# Side-chain changes in a nanobody against a DUF6265 family protein

The target, a DUF6265 family protein: MQGSWHGEAFGGQIQEVWTPPLGDSMMCAFKLVVNNKVQFYELCQIREENGTLVLRLKHFNGDLKSWETKDETVDFPLVKLEENKVYFDGFTIEKAADDKLNMYVVISEAGKKEEMTFNYTRTID

The starting nanobody, numbered sequentially rather than by an antibody scheme: QLQLVESGGGLVQAGGSMRLSCAASRNVGLIYGGWHRQAPGKQRELVAKILVVVTDYADSVKGRFTISRDNTKNTVYLQMNSLKVEDTAVYYCAATVSASSETYWGQGTQVTVSS

Computed backbone of the complex, before any changes:
Amino acid sequence: MQGSWHGEAFGGQIQEVWTPPLGDSMMCAFKLVVNNKVQFYELCQIREENGTLVLRLKHFNGDLKSWETKDETVDFPLVKLEENKVYFDGFTIEKAADDKLNMYVVISEAGKKEEMTFNYTRTID
Amino acid sequence: QLQLVESGGGLVQAGGSMRLSCAASRNVGLIYGGWHRQAPGKQRELVAKILVVVTDYADSVKGRFTISRDNTKNTVYLQMNSLKVEDTAVYYCAATVSASSETYWGQGTQVTVSS
Repeated sequence: MQGSWHGEAFGGQIQEVWTPPLGDSMMCAFKLVVNNKVQFYELCQIREENGTLVLRLKHFNGDLKSWETKDETVDFPLVKLEENKVYFDGFTIEKAADDKLNMYVVISEAGKKEEMTFNYTRTID
Repeated sequence: QLQLVESGGGLVQAGGSMRLSCAASRNVGLIYGGWHRQAPGKQRELVAKILVVVTDYADSVKGRFTISRDNTKNTVYLQMNSLKVEDTAVYYCAATVSASSETYWGQGTQVTVSS
């Protein structure tokens, strides 16, 4: 899933970039743009820890002021691996094709859980 | 333990404006914010919500109320304009922390709209 990806969500545009694996980690940057204004960035990793994987991220405003404090992260531990799907707890990544990447994210709304889908197409530079 | 603290309530004349704030006790990201209200003898109802960046409103307040969020201040806001006597209620905020996906509720703030 390394490379650049783009899609649409929340009435705006999303972009995501993944680095190749190095140091038992892949790093990612994400942004959401609505009406030509960055709503937020995420800095993400998939990291090998204690014989398993974790997807971990933090959020930042468009001026890089953070949502989470220095010691706080949003963590999605690995649940299951399949050939074209990686299931983290609340965050599933699916490689639907070489140029198609889908993400399924569970978000809680007032105690009710909802799954949101993000469909990416590979960006060709 | 995370606490949500509402502020900004009080007495206001009909046609007036008021801004409610709901601040988290720690610096956390809030992925969801919502305002609910409960008038005497009535059930609690959703007034406005923001999920990620998408807002939604009860029909009774559309065009008069605006929900917003500032995650650098861990705060959800409700701007209430053109207030009516029927807007009189205790207003409760709810918020979901992005890091834990846990939802928290404030203890409520009274809004009283007089004619």

All structures and binding outcomes here were predicted by computer, not measured.

## Round 1: glycine 29 to alanine, serine 101 to asparagine

Binder Gly29, in CDR1, grazed target Trp67 and Glu68, while Ser101, in CDR3, hardly reached target Ser108. The pair raised predicted affinity and became the working design. Ala29 rested against Trp67 and Glu68, and Asn101 hydrogen-bonded to the target backbone at Val106 and Ser108 while touching Ile107. Either larger side chain could have helped by closing a gap.

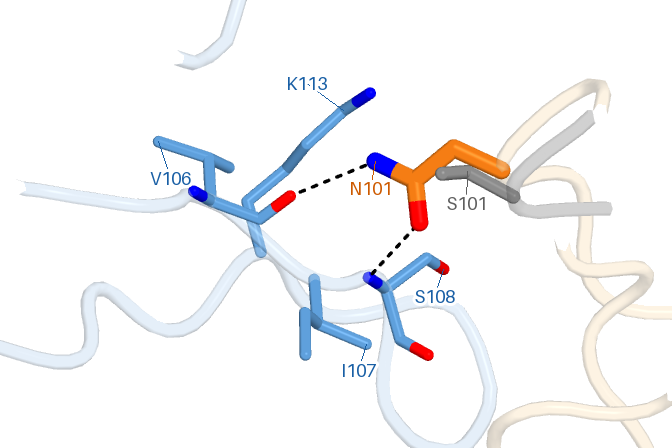
Serine 101 to asparagine beside target Val106, Ile107 and Ser108, with the old side chain gray, the new orange and the target blue. In every panel, a dashed line is a polar contact in that particular model; the description keeps to bonds found in a majority of the models.

## Round 2: valine 97 to asparagine, asparagine 101 to tyrosine

In CDR3, Val97 had no lasting contact, whereas Asn101 held the target's Val106–Ser108 strand. The variant scored far below the working design. Asn97 found no partner, and Tyr101 bonded to target Asp89 and Gly90, holding Ser108 only through its own backbone. Losing the amide's bonds to the strand was the likely cost.

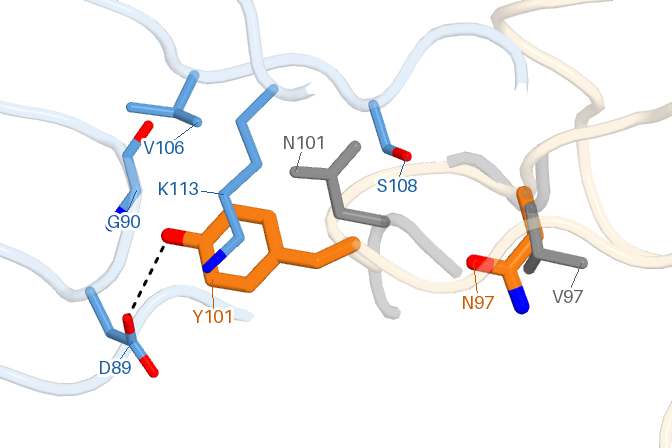
Asparagine 101 to tyrosine and valine 97 to asparagine, with target Asp89, Gly90 and Ser108 and the old binder overlaid on the new pose.

## Round 3: serine 98 to asparagine, alanine 99 to glycine, threonine 103 to serine

Along CDR3, Ser98 hydrogen-bonded to target Glu68, Ala99 touched target Glu72, and Thr103 engaged target Ser108, Ala110 and Gly111. Together the changes were expected to hurt. Asn98 added a bond to target His59 and Ser103 preserved threonine's bonds, but Gly99 lost Glu72 and may have loosened the loop.

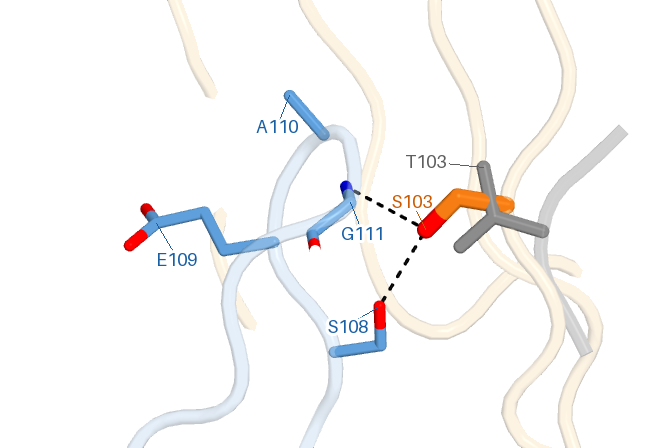
Threonine 103 to serine beside target Ser108 through Gly111.

## Round 4: threonine 103 to serine

Binder Thr103 hydrogen-bonded to target Ser108 and Gly111 and lay against Ala110 and Gly111. Serine alone scored above the working design and was kept, pointing to position 98 or 99 for the previous loss. Both bonds survived, and binder Val52 now touched target Trp67. Removing a methyl group may have let the interface settle, though the local contacts offered no clear explanation.

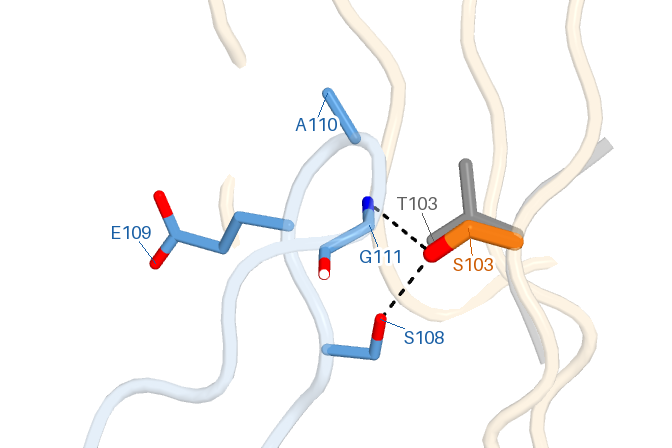
Threonine 103 to serine with target Ser108, Ala110 and Gly111.

## Round 5: asparagine 101 to threonine

The amide of binder Asn101 bridged the target backbone at Val106 and Ser108. With threonine, predicted affinity was much lower. Only a bond from its own backbone to Ser108 remained, suggesting that a short, branched side chain could not span the same groups.

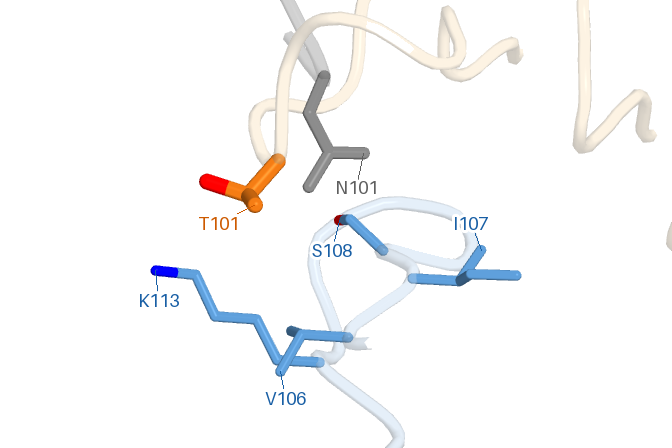
Asparagine 101 to threonine beside target Val106, Ile107 and Ser108.

## Round 6: alanine 29 to glycine, valine 52 to isoleucine, serine 103 to aspartate

Binder Ala29 touched target Trp67 and Glu68, CDR2's Val52 met target Phe10, Phe40 and Trp67, and binder Ser103 bonded to Ser108 and Gly111. This combination scored below the working design. Ile52 traded Trp67 for target Ile107 and Met116, Gly29 made a backbone bond to Trp67, and Asp103 kept serine's contacts. Lost packing on Trp67 or the new charge might have been responsible.

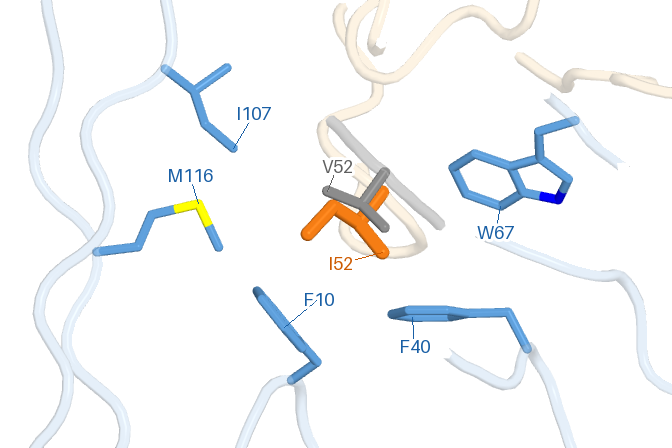
Valine 52 to isoleucine among target Phe10, Phe40, Trp67, Ile107 and Met116.

## Round 7: alanine 29 to glycine, asparagine 101 to serine

Binder Ala29 leaned on the target's Trp67 loop, and Asn101 on its Val106–Ser108 strand. Restoring both starting residues was expected to hurt greatly. Gly29 and Ser101 only skimmed those surfaces, probably reopening the gaps closed in round 1.

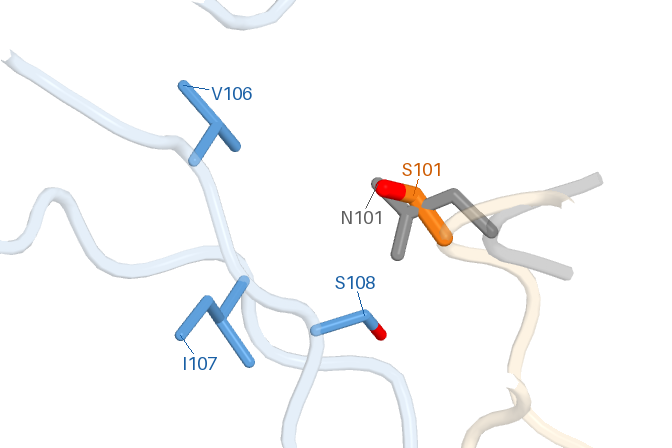
Asparagine 101 to serine facing target Val106, Ile107 and Ser108.

## Round 8: asparagine 101 to serine

This time only binder Asn101, bonded to target Val106 and Ser108, was replaced. Predicted affinity again fell sharply. Ser101 merely brushed Ser108, apparently too short to replace the amide even with Ala29 in place.

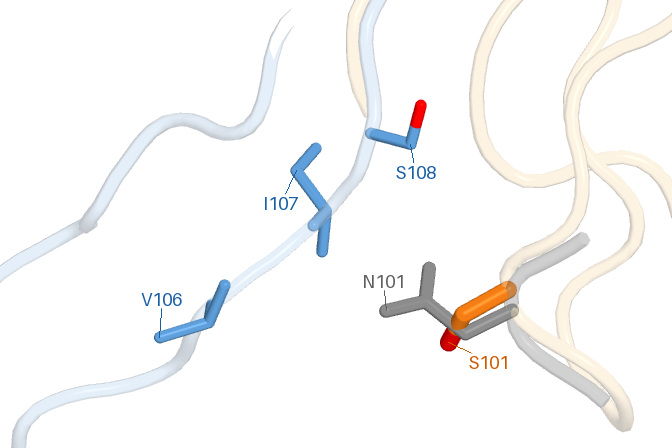
Asparagine 101 to serine alongside target Val106 through Ser108.

## Round 9: alanine 29 to glycine, valine 52 to tyrosine

Binder Ala29 and Val52 shared target Trp67, with the valine also meeting Phe10 and Phe40. The variant scored about level with the working design and was not adopted. Tyr52 kept all three aromatic partners and added target Ile107, while Gly29 exchanged packing for a backbone bond to Trp67. The effects may have cancelled, or both may have been small.

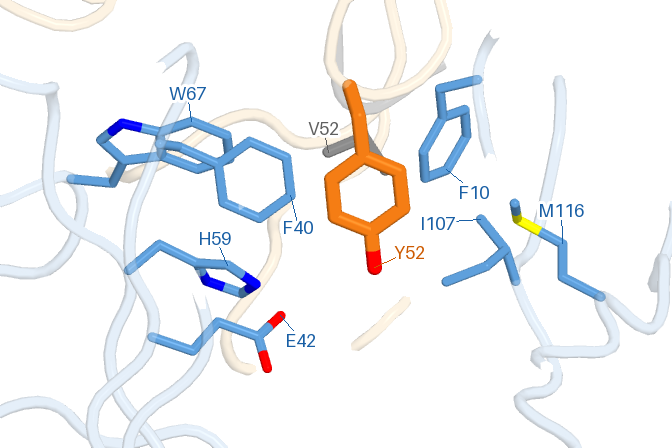
Valine 52 to tyrosine among target Phe10, Phe40, Trp67 and Ile107.

## Round 10: isoleucine 31 to proline, alanine 99 to serine, serine 103 to aspartate

CDR1's Ile31 contacted target Trp67 and Ile107, while binder Ala99 met Glu72 and Ser103 bonded to Ser108 and Gly111. Predicted affinity was far lower after these changes. Pro31 lost Trp67 and Ser99 lost Glu72, although Asp103 gained a bond to the target backbone at Ala110. Lost packing, proline's rigidity and the added charge were all plausible causes.

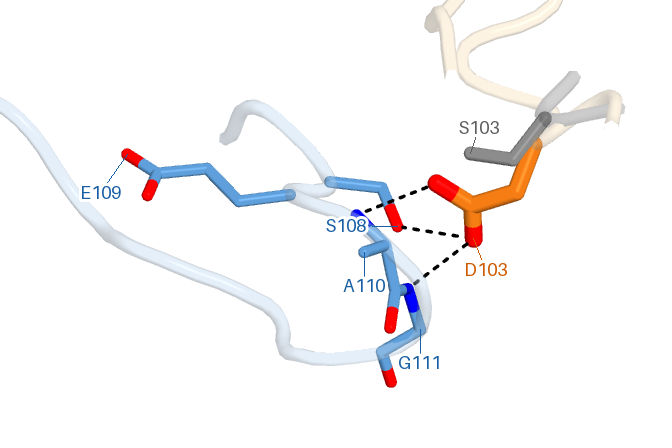
Serine 103 to aspartate beside target Ser108 through Gly111.

## Round 11: asparagine 27 to arginine, tyrosine 32 to tryptophan, valine 52 to tyrosine

In CDR1, Asn27 touched target Thr69 and Tyr32 covered target Glu109 and Ala110; binder Val52 sat against Phe10, Phe40 and Trp67. The trio was expected to help and entered the working design. Arg27 added a bond to Trp67's backbone, Trp32 kept the same partners, and Tyr52 also reached target His59 and Ile107. Fuller packing and the extra bond could both have contributed, but no change was tested alone.

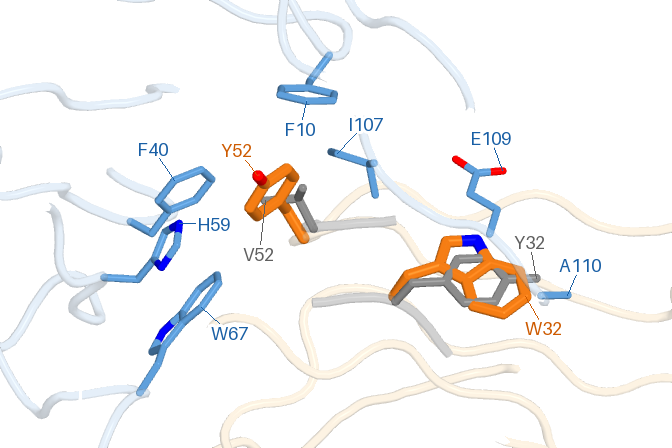
Valine 52 to tyrosine and tyrosine 32 to tryptophan with target Phe40, His59, Trp67, Glu109 and Ala110.

## Round 12: alanine 99 to glycine, asparagine 101 to serine

Binder Ala99 rested on target Glu72, and Asn101 gripped the Val106–Ser108 strand. The shortened pair scored far below the working design. Both new residues made only glancing contacts, and round 8 suggested that losing the amide could explain much of the drop.

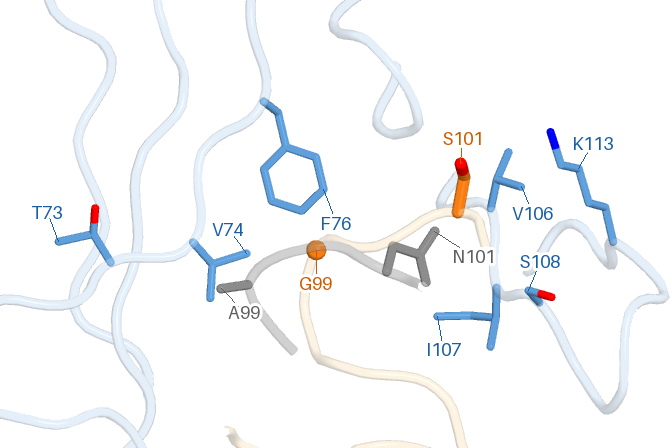
Asparagine 101 to serine and alanine 99 to glycine with target Val74, Phe76, Ser108 and Lys113.

## Round 13: arginine 27 to glutamate, tyrosine 52 to asparagine

Binder Arg27 bonded to target Trp67, and Tyr52 filled the aromatic patch around target Phe40. Replacing them lowered predicted affinity. Glu27, unable to donate that hydrogen bond, kept only target Thr69, and the small, polar Asn52 kept only Phe40. Either loss could have mattered.

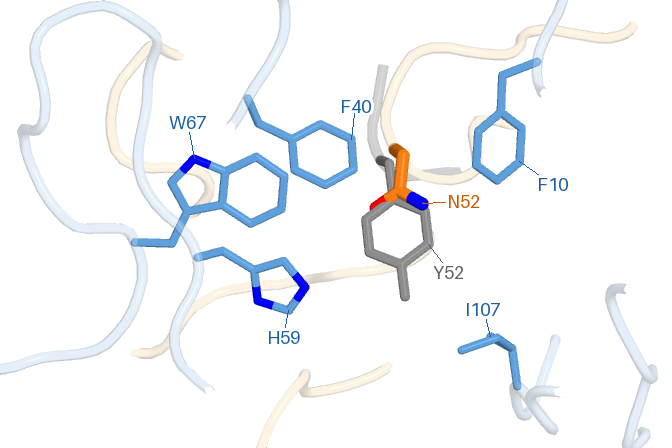
Tyrosine 52 to asparagine among target Phe10, Phe40, His59, Trp67 and Ile107.

## Round 14: leucine 30 to phenylalanine

Leu30, in CDR1, had no consistent target partner. Predicted affinity was essentially unchanged, and leucine stayed. Phe30 only grazed target Trp67, so its ring probably added little buried surface.

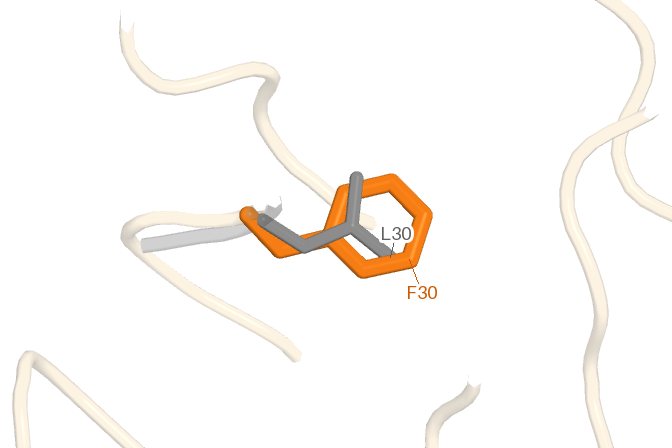
Leucine 30 to phenylalanine, with no target residue near enough to draw.

## Round 15: tryptophan 32 to methionine, threonine 96 to asparagine, asparagine 101 to glutamine

Binder Trp32 covered target Glu109 and Ala110, while CDR3's Thr96 and Asn101 both bonded to target Ser108's backbone. These changes were expected to hurt badly. Met32 lost Ala110, Asn96 kept its bond but lost its packing, and Gln101 scarcely met the strand. Glutamine's extra carbon may have misplaced the amide, though its share of the loss was not isolated.

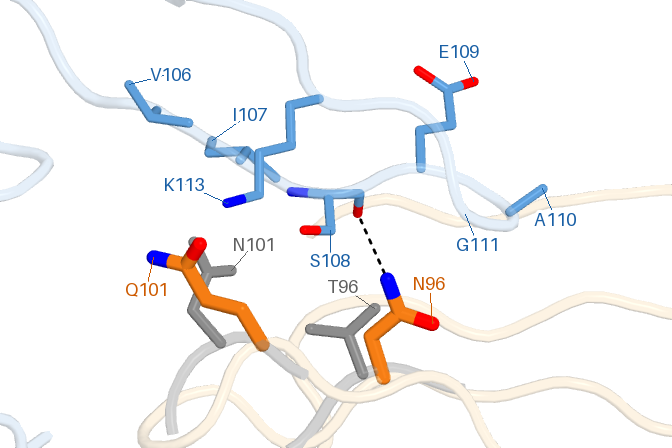
Asparagine 101 to glutamine and threonine 96 to asparagine along target Val106 through Gly111.

## Round 16: aspartate 56 to asparagine

Asp56, in CDR2, made no stable contact with the target. The variant scored about the same and was set aside. Asn56 also lacked a partner, suggesting that this charge mattered little.

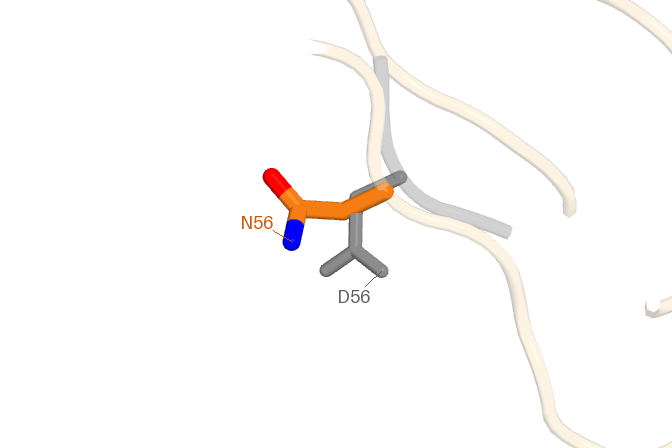
Aspartate 56 to asparagine, with no target residue close enough to show.

## Round 17: serine 98 to tyrosine, alanine 99 to threonine

Binder Ser98 hydrogen-bonded to target Glu68, and Ala99 touched target Glu72. Predicted affinity dropped steeply. Thr99 kept its contact, but Tyr98 gave up the bond to lie against target His59 and Val74. Binder Tyr52 lost His59 and Arg27 lost its bond to Trp67, so the added bulk may have displaced other loops.

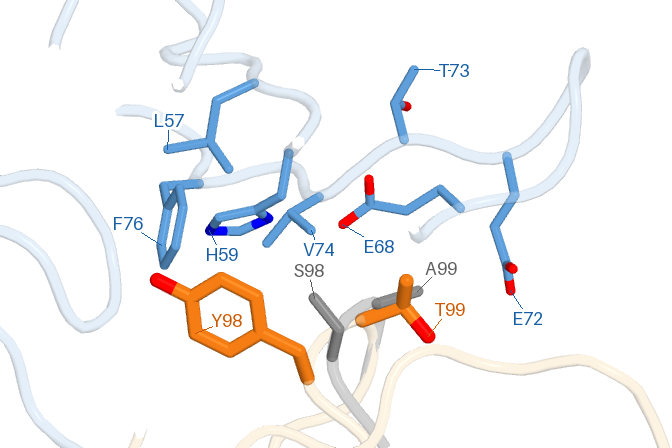
Serine 98 to tyrosine and alanine 99 to threonine with target His59, Glu68, Glu72 and Val74.

## The final design

The working design from round 11 was the best overall, with predicted affinity far above the start. It carried asparagine 27 to arginine, glycine 29 to alanine, tyrosine 32 to tryptophan, valine 52 to tyrosine, serine 101 to asparagine and threonine 103 to serine.

Final sequence: QLQLVESGGGLVQAGGSMRLSCAASRRVALIWGGWHRQAPGKQRELVAKILYVVTDYADSVKGRFTISRDNTKNTVYLQMNSLKVEDTAVYYCAATVSASNESYWGQGTQVTVSS

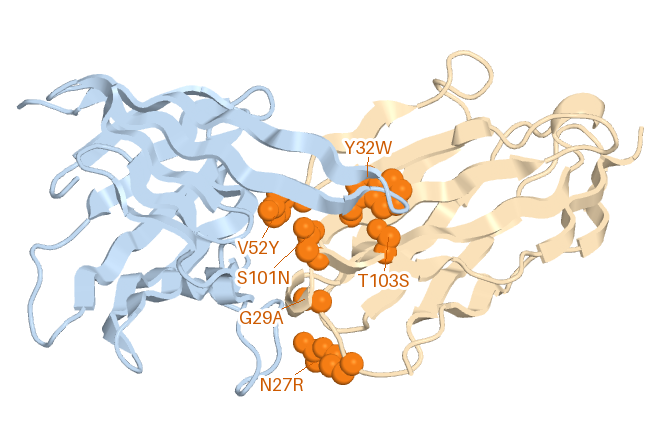
The final complex, with the target pale blue, the binder pale orange and the changed side chains as orange spheres.

## What this target wants from a binder

The predictions most clearly favored asparagine at binder position 101, bonding to the target backbone at Val106 and Ser108. Serine and threonine each scored far lower alone, as did tyrosine and glutamine in combinations. At binder position 103, serine was preferred to threonine, and aspartate appeared only in lower-scoring combinations.

The evidence for other positions came from grouped changes and was less certain. It favored an aromatic binder Tyr52 against target Phe10, Phe40, His59, Trp67 and Ile107. In CDR1, it favored the hydrogen-bond donor Arg27 and the small Ala29 beside the target's Trp67 loop, the hydrophobic Ile31 on target Ile107, and the broad Trp32 over target Glu109 and Ala110. In CDR3, it supported keeping Thr96, Ser98 and Ala99 compact.

The predictions argued against bulk at binder position 98, glycine at 99, proline at 31 and a small polar residue at 52. Single changes at binder positions 30 and 56, away from the main contacts, made little predicted difference.